Reading the interface of a minibinder for VapC

The target is a bacterial VapC ribonuclease, of a family known as the toxins of toxin-antitoxin systems. Its site is mostly helices and loops, with hydrophobic side chains lying among polar and charged ones.

Target sequence: MIVVDASAMIEVLVGGDTDPALLDELTGDIAAPHVLDLEVLSVLRGLTLAGKLAPETADRALQEYFQLNIQRHSTALLAGRIWHLRYQFTAYDASYLALAEALGVPLITCDKKLAPPGHRAEVRLFPL

Starting binder, 63 residues: MRLSREEARRIQRRYGLIGYLAYFRLREFPPYRALARSPERLFAGFPSPRAAFREYQRLERAR

Predicted complex (target, then binder):
């Protein structure tokens, strides 16, 4: 079991030359907070509107994404921990940290902002 | 061609996220179209699901 954030999910959905070390981490069951869905939609929207991603590629990525089996977790159950982290992390970032802590599993990310200490999650940052 | 949701989850359970993406994508390339009639036949040609995904990315970059 791993927690995957939007940065890592987007990298594998639409990345061109993904770090093999990241690919090795993505072999288990996947958990995420519900906000992952909105973040994936938002990033793909931004890439298509900027002309950086072909619309048909984004459509395919979304179909593949929503067919994935992802164990989604409620914000309400994580809210106390998200709030406790508010001075260092956004609510979006803290949701992934809080979930990884609660499940006792690694968080897989490509976002350097999640790497700093101040929490109990094991963060694995890619590329290496 | 789209897979049923049940088939997609079966592939993900056995081959992971990366194997799932590789299967969906490699079947669109001529060398792999016939092999991708089953996940088992496709993945028999690779040492791991990661290797299949990297082959997809290689083909996509070359296109």
């Amino acid at each position: 079991m791993i927690v995957v954030d939007a940065s890592a999910m987007i990298e594998v959905l639409v990345g061109g030359d993904t770090d093999p070390a990241l690919l090795d981490e993505l072999t288990g069951d996947i958990a995420a907070p519900h906000v992952l869905d909105l973040e994936v939609l938002s990033v793909l929207r931004g890439l298509t509107l900027a002309g950086k991603l072909a619309p048909e590629t984004a459509d395919r990525a979304l179909q593949e994404y929503f067919q994935l089996n992802i164990q989604r977790h409620s914000t309400a159950l994580l809210a106390g921990r998200i709030w406790h982290l508010r001075y260092q992390f956004t609510a979006y970032d803290a949701s992934y940290l809080a979930l990884a802590e609660a499940l006792g599993v690694p968080l897989i990310t490509c976002d350097k902002k999640l790497a700093p200490p101040g929490h109990r999650a094991e963060v694995r940052l890619f590329p290496l | 061609m789209r897979l049923s949701r049940e088939e997609a989850r079966r592939i993900q359970r056995r081959y992971g996220l990366i194997g799932y993406l590789a299967y969906f994508r490699l079947r669109e390339f001529p060398p792999y179209r016939a092999l991708a009639r089953s996940p088992e036949r496709l993945f028999a040609g690779f040492p791991s699901p990661r290797a299949a995904f990297r082959e997809y990315q290689r083909l996509e970059r070359a296109r």

The structures and outcomes described here all come from computation, and none has been checked by experiment. Every mutation is in the binder, and each mutant is made from and compared with the baseline, the best design so far.

Q: What happens when Arg25, in helix 2, changes to Gln?

A: Predicted affinity falls sharply. Arginine forms a salt bridge with target Glu64 and hydrogen-bonds to the backbone of target Leu13, despite lying against the target's positive Arg60. The model cannot place the mutant reliably, which suggests that arginine's charge and reach help anchor the binder.

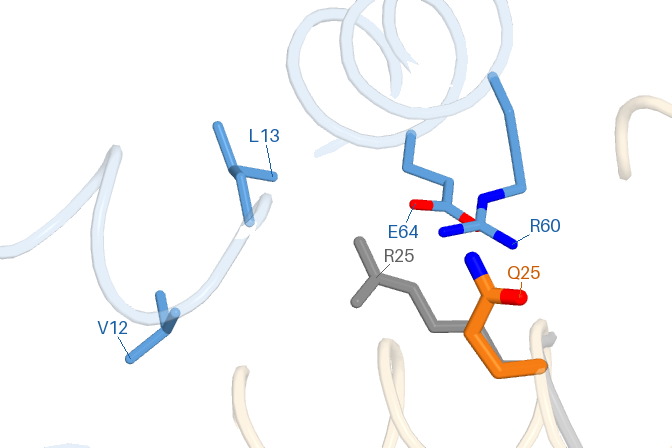
Arg25 to Gln, overlaid on the baseline pose near target Leu13, Arg60 and Glu64, with the old side chain gray, the new one orange and target residues blue. Dashes in these pictures mark polar contacts in a single prediction; the description keeps to bonds found in a majority of the models.

Q: How does Tyr20 to Phe, in the same helix, fare?

A: It scores below the baseline. The ring still rests against target Glu64 and Leu68, but hydrogen bonds to target Gln67 and the Glu64 backbone vanish. The missing hydroxyl probably accounts for the loss.

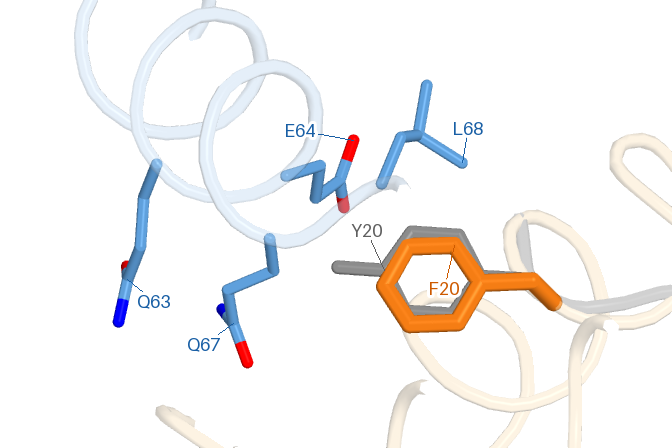
Tyr20 to Phe, beside target Glu64, Gln67 and Leu68.

Q: What about its neighbor, Leu21 to Asn?

A: This mutant is far less likely to bind, by the model. Leucine sits against target Val12 and Glu64, while asparagine yields no dependable binding arrangement. A small polar group seems a poor partner for the nonpolar valine.

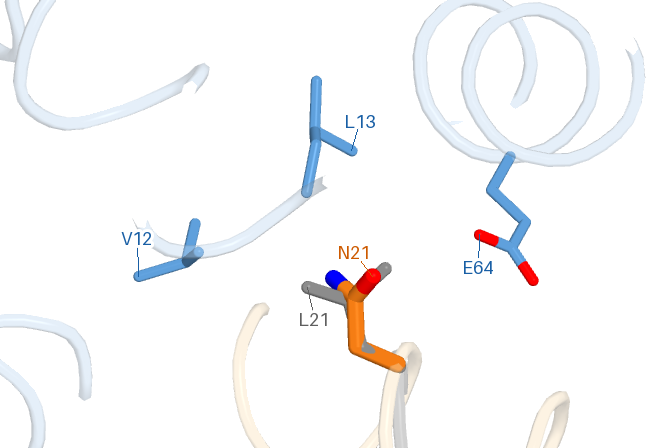
Leu21 to Asn, overlaid on the baseline pose near target Val12, Leu13 and Glu64.

Q: What does Gln57 to Tyr do in helix 5?

A: Predicted affinity falls. Glutamine hydrogen-bonds to the target loop through the Gly15 and Thr18 backbones and the Thr18 side chain. Tyrosine keeps the Thr18 bonds but loses Gly15, and binder Phe53, Arg54 and Arg61 shed contacts, perhaps because the ring crowds the helix away.

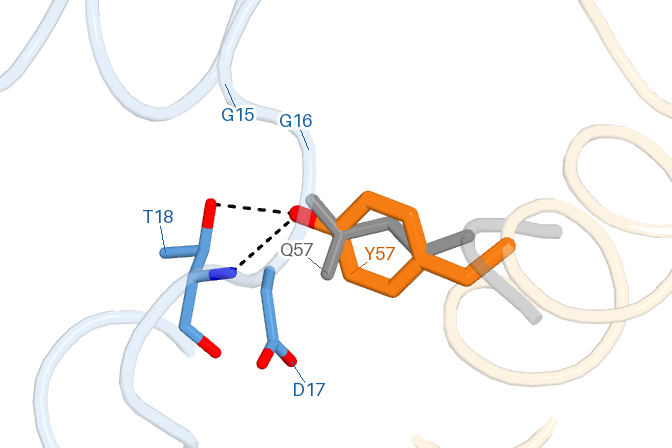
Gln57 to Tyr, at the target loop from Gly15 to Thr18.

Q: In helix 1, how does Gln12 to Phe compare?

A: It is inferior by the score. Glutamine touches target Leu68 and Asn69 and hydrogen-bonds to the latter's backbone. Phenylalanine cannot make that bond, and the binder docks differently, with the ring against target Leu23.

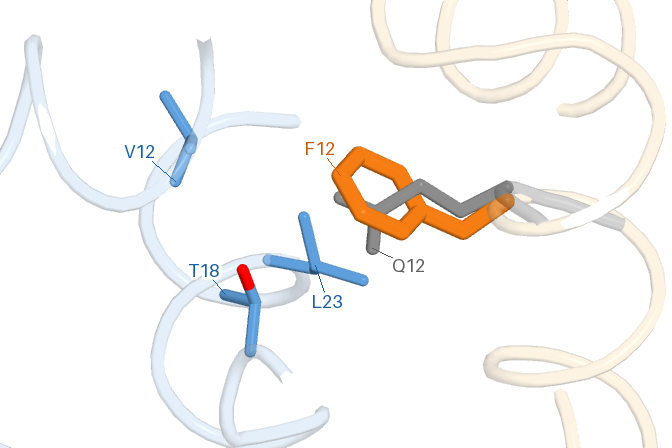
Gln12 to Phe, with the old binder overlaid on the new pose near target Val12, Thr18 and Leu23.

Q: And Gln12 to His?

A: It scores level with the baseline, so Gln12 stays. The binder again shifts, and histidine meets target Val12, Thr18 and Leu23, hydrogen-bonding to the Val12 backbone. A side chain able to hydrogen-bond may matter here, though the changed poses make that uncertain.

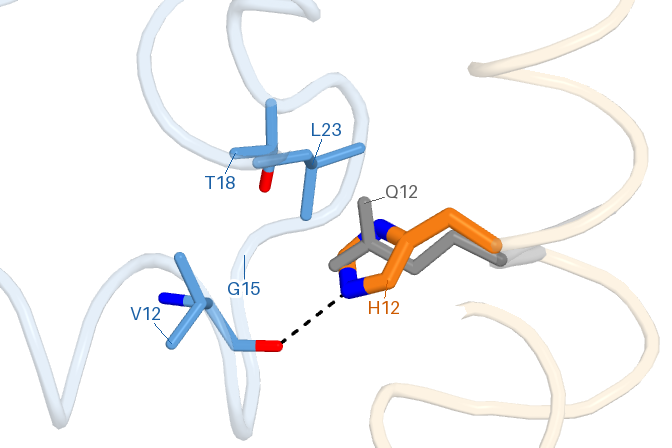
Gln12 to His, with the old binder overlaid on the new pose near target Val12, Thr18 and Leu23.

Q: What follows from Leu17 to Asn, in helix 2?

A: Predicted affinity rises, and this becomes the baseline. Leucine lies among target Met9, Leu26, Ile30 and Leu68. Asparagine keeps Ile30 and Leu68 and hydrogen-bonds to the backbone of target Asn69, while binder Gln12 switches from that backbone to target Gln67's. This polar network apparently outweighs the lost hydrophobic contacts and binder Tyr20's lost bond to target Glu64.

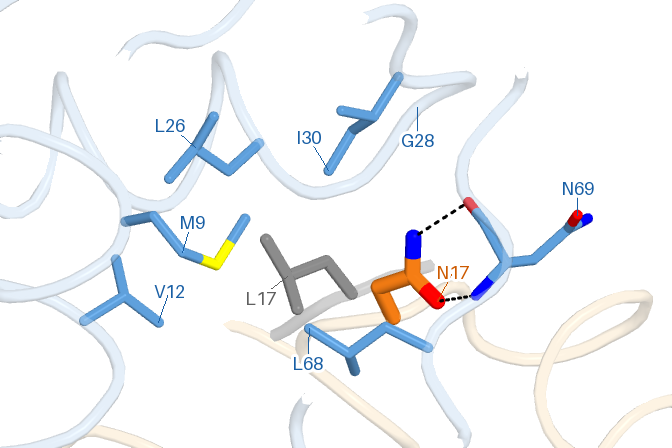
Leu17 to Asn, among target Met9, Leu26, Ile30, Leu68 and Asn69.

Q: With Asn17 in place, what does Gln57 to His do?

A: It is predicted to be severely damaging. Histidine bonds to the backbone of target Gly16, giving up target Gly15 and Thr18, and binder Arg61 loses its own bond to that backbone. The rigid ring seems unable to span the loop as glutamine does.

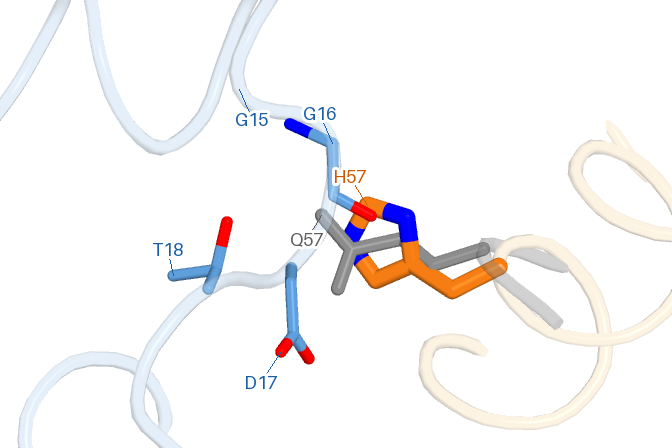
Gln57 to His, beside target Gly15, Gly16, Asp17 and Thr18.

Q: One turn further along, how does Arg61 to Asn fare?

A: Predicted affinity is about unchanged, and Arg61 stays. The salt bridge to target Asp17 goes, while the bond to the backbone of target Gly16 survives, so the charge pair appears dispensable.

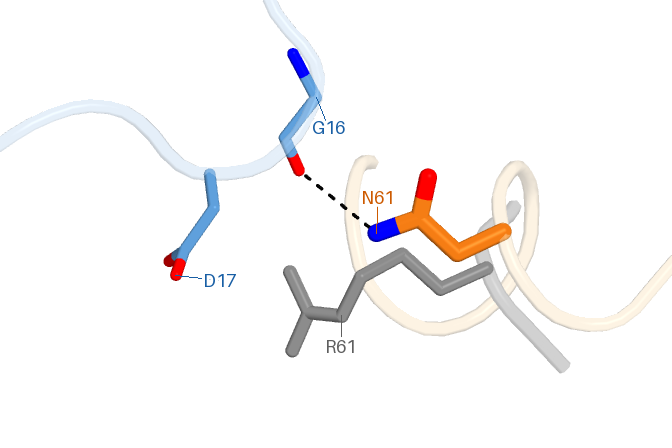
Arg61 to Asn, near target Gly16 and Asp17.

Q: What if the binder's own Gly16, in a loop, changes to Tyr?

A: The mutant scores about the same and is not kept. Glycine only grazes target Thr27, whereas tyrosine lies against target Thr27 and Gly28. Extra contact need not raise predicted affinity.

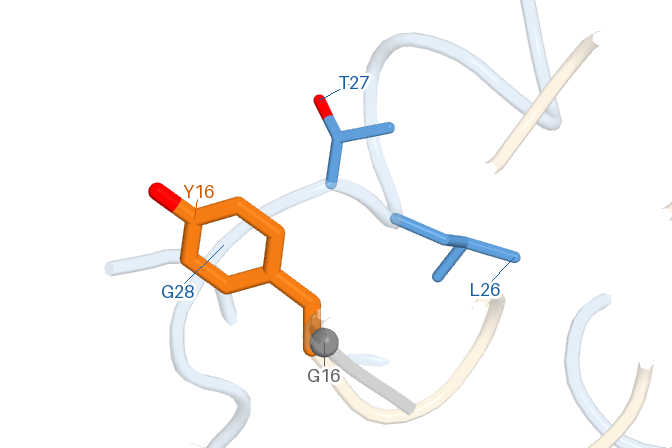
Gly16 to Tyr, near target Leu26, Thr27 and Gly28.

Q: How does Ile18 to Ser, in helix 2, turn out?

A: It is predicted to be tolerated, without gain, so Ile18 stays. Isoleucine covers target Val12, Leu23, Leu26 and Thr27. Serine instead hydrogen-bonds to Thr27 through its side chain and backbone, which may compensate, although neighboring contacts also rearrange.

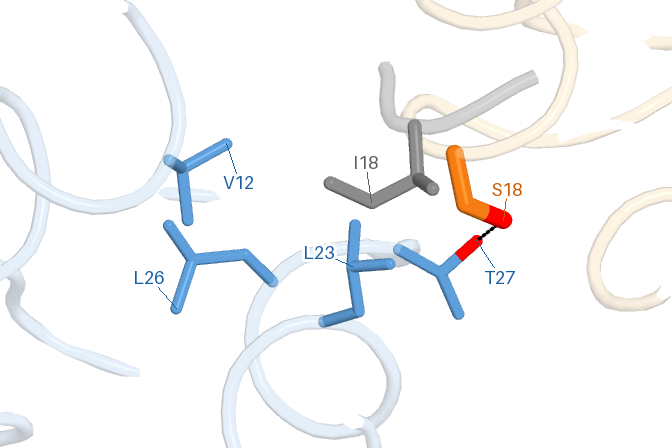
Ile18 to Ser, near target Val12, Leu23, Leu26 and Thr27.

Q: What is the effect of Asn17 to Thr?

A: The mutant scores far below the baseline. Threonine contacts target Leu26 and Leu68, with a backbone bond to Leu26, but loses target Ile30 and Asn69. Binder Gln12 reverts to Asn69. Since leucine also scores below asparagine, the amide's reach to the Asn69 backbone probably matters more than polarity alone.

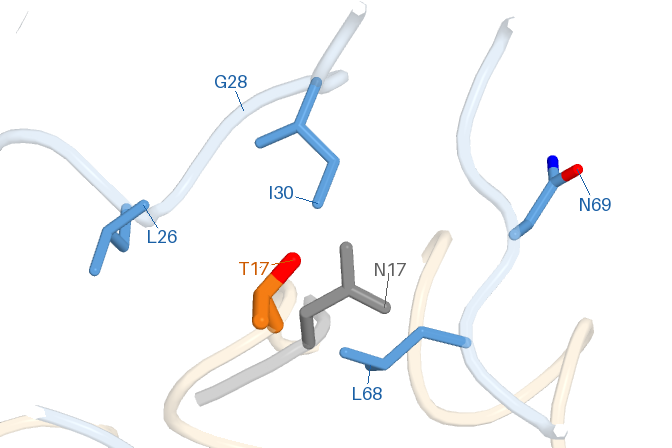
Asn17 to Thr, among target Leu26, Ile30, Leu68 and Asn69.

Q: In helix 5, what comes of Arg50 to Thr?

A: Predicted affinity rises sharply, and Thr50 joins Asn17 in the baseline. Both side chains touch target Pro20 and Leu23, but threonine replaces the salt bridge to target Asp24 with hydrogen bonds to its side chain and backbone. A compact residue may fit more snugly here, with less flexibility to lose on binding.

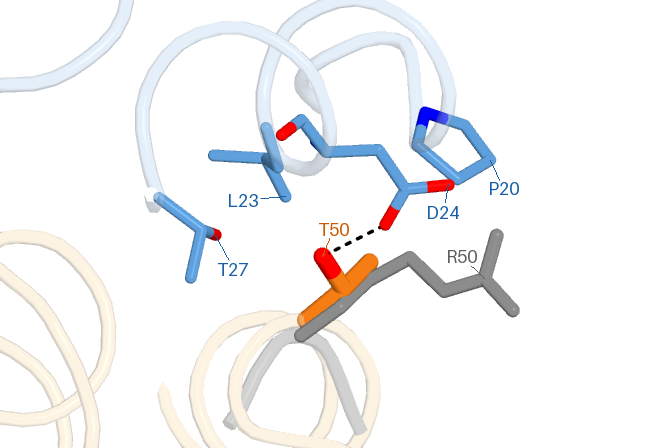
Arg50 to Thr, beside target Pro20, Leu23 and Asp24.

Q: What about Phe24 to Ser, in helix 2?

A: It is superior by the score and is carried forward. Phenylalanine has no consistent contact with the target, whereas serine hydrogen-bonds to target Glu64. Binder Arg2, Leu3 and Tyr20 also gain contacts with target Gln63, Gln67 and Glu64, respectively, so the benefit may extend beyond the hydroxyl.

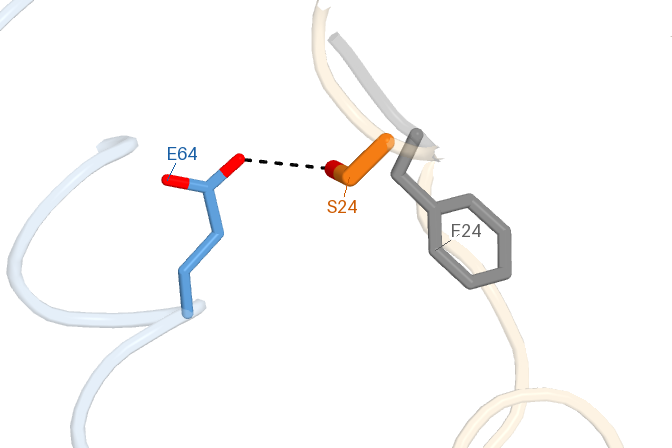
Phe24 to Ser, near target Glu64.

Q: On this baseline, how does Thr50 to Tyr compare?

A: By the model, it is much less likely to bind. Tyrosine leans on target Leu23 and Asp24 but loses the Asp24 hydrogen bond and the contact with target Pro20. Like arginine, it may be too large for the spot.

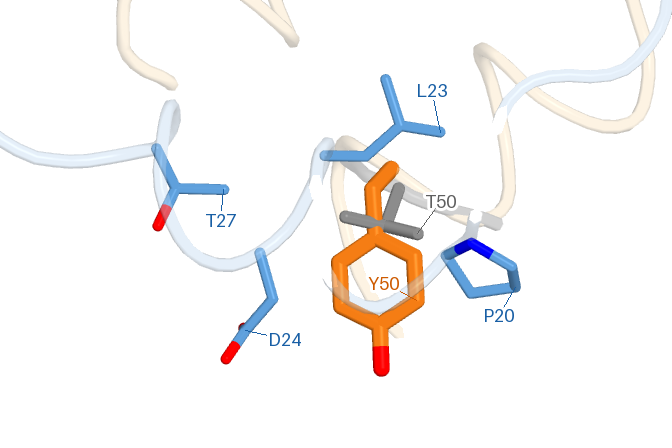
Thr50 to Tyr, beside target Pro20, Leu23, Asp24 and Thr27.

Q: What does Ile18 to Gly do?

A: Predicted affinity falls. Glycine makes a backbone bond to target Leu26 but surrenders isoleucine's side-chain contacts with target Leu23, Leu26 and Thr27. Given that serine is tolerated, the position seems to need a side chain that engages the target, whether nonpolar or hydrogen-bonding.

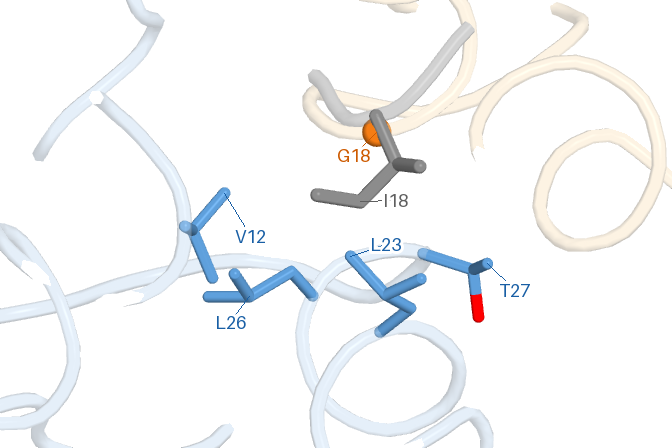
Ile18 to Gly, near target Leu23, Leu26 and Thr27.

Q: How does Arg54 to Pro, in helix 5, fare?

A: It is predicted to be damaging. Arginine forms a salt bridge with target Asp17, bonds to the backbone of target Thr18 and lies along target Pro20 and Leu23. Proline retains only Leu23 and, lacking a backbone NH, may also strain the helix.

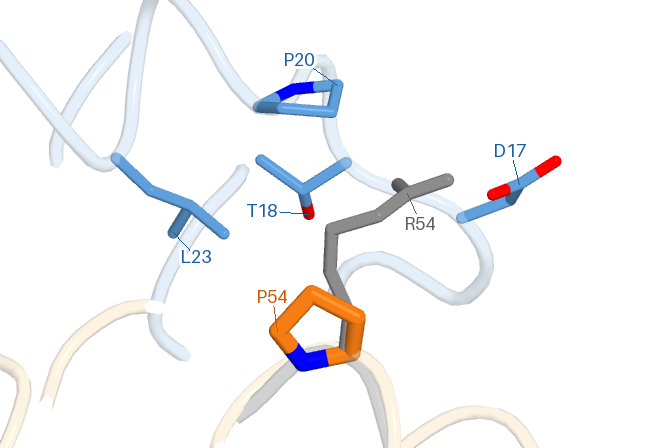
Arg54 to Pro, near target Asp17, Thr18, Pro20 and Leu23.

Q: What happens with Gln57 to Lys?

A: It scores far below the baseline. Lysine keeps only the bond to the backbone of target Gly15, and binder Arg54 loses its hold on target Asp17, Thr18 and Leu23. Tyrosine, histidine and lysine all fail to bridge target Gly15 and Thr18, suggesting that glutamine's length and amide geometry suit this loop.

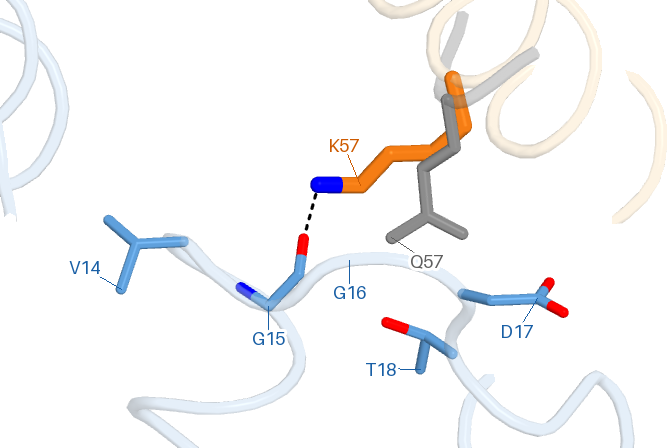
Gln57 to Lys, beside target residues Val14 to Thr18.

The best design overall combines Leu17 to Asn, Phe24 to Ser and Arg50 to Thr. It scores far above the start, and its interface is predicted with confidence.

Final sequence: MRLSREEARRIQRRYGNIGYLAYSRLREFPPYRALARSPERLFAGFPSPTAAFREYQRLERAR

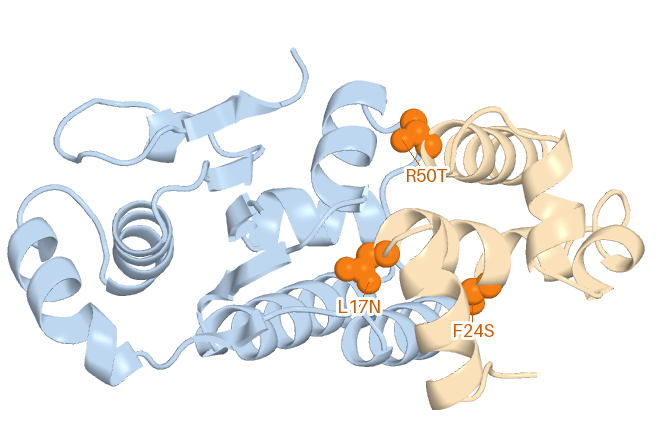
The whole final complex, with the target pale blue, the binder pale orange and the side chains that differ from the start as orange spheres.

For this target, the predictions favor an interface carried by binder helices 2 and 5. In helix 2, they favor an amide at 17 that reaches the backbone of target Asn69, a nonpolar Leu21, and a small hydroxyl at 24 with a long, positive Arg25 to engage target Glu64. Tyrosine is preferred to phenylalanine at 20, although its hydrogen bonds are absent from the final model. Position 18 accepts isoleucine or serine.

In helix 5, they favor a compact hydrogen-bonding residue at 50 facing target Asp24, with Arg54 and especially Gln57 holding the target loop from Gly15 to Thr18. Binder positions 16 and 61 appear more forgiving. The predictions weigh against bulk at 50, tyrosine, histidine or lysine at 57, proline at 54, glycine at 18, threonine at 17, phenylalanine at 12, and neutral amides in place of Leu21 or Arg25.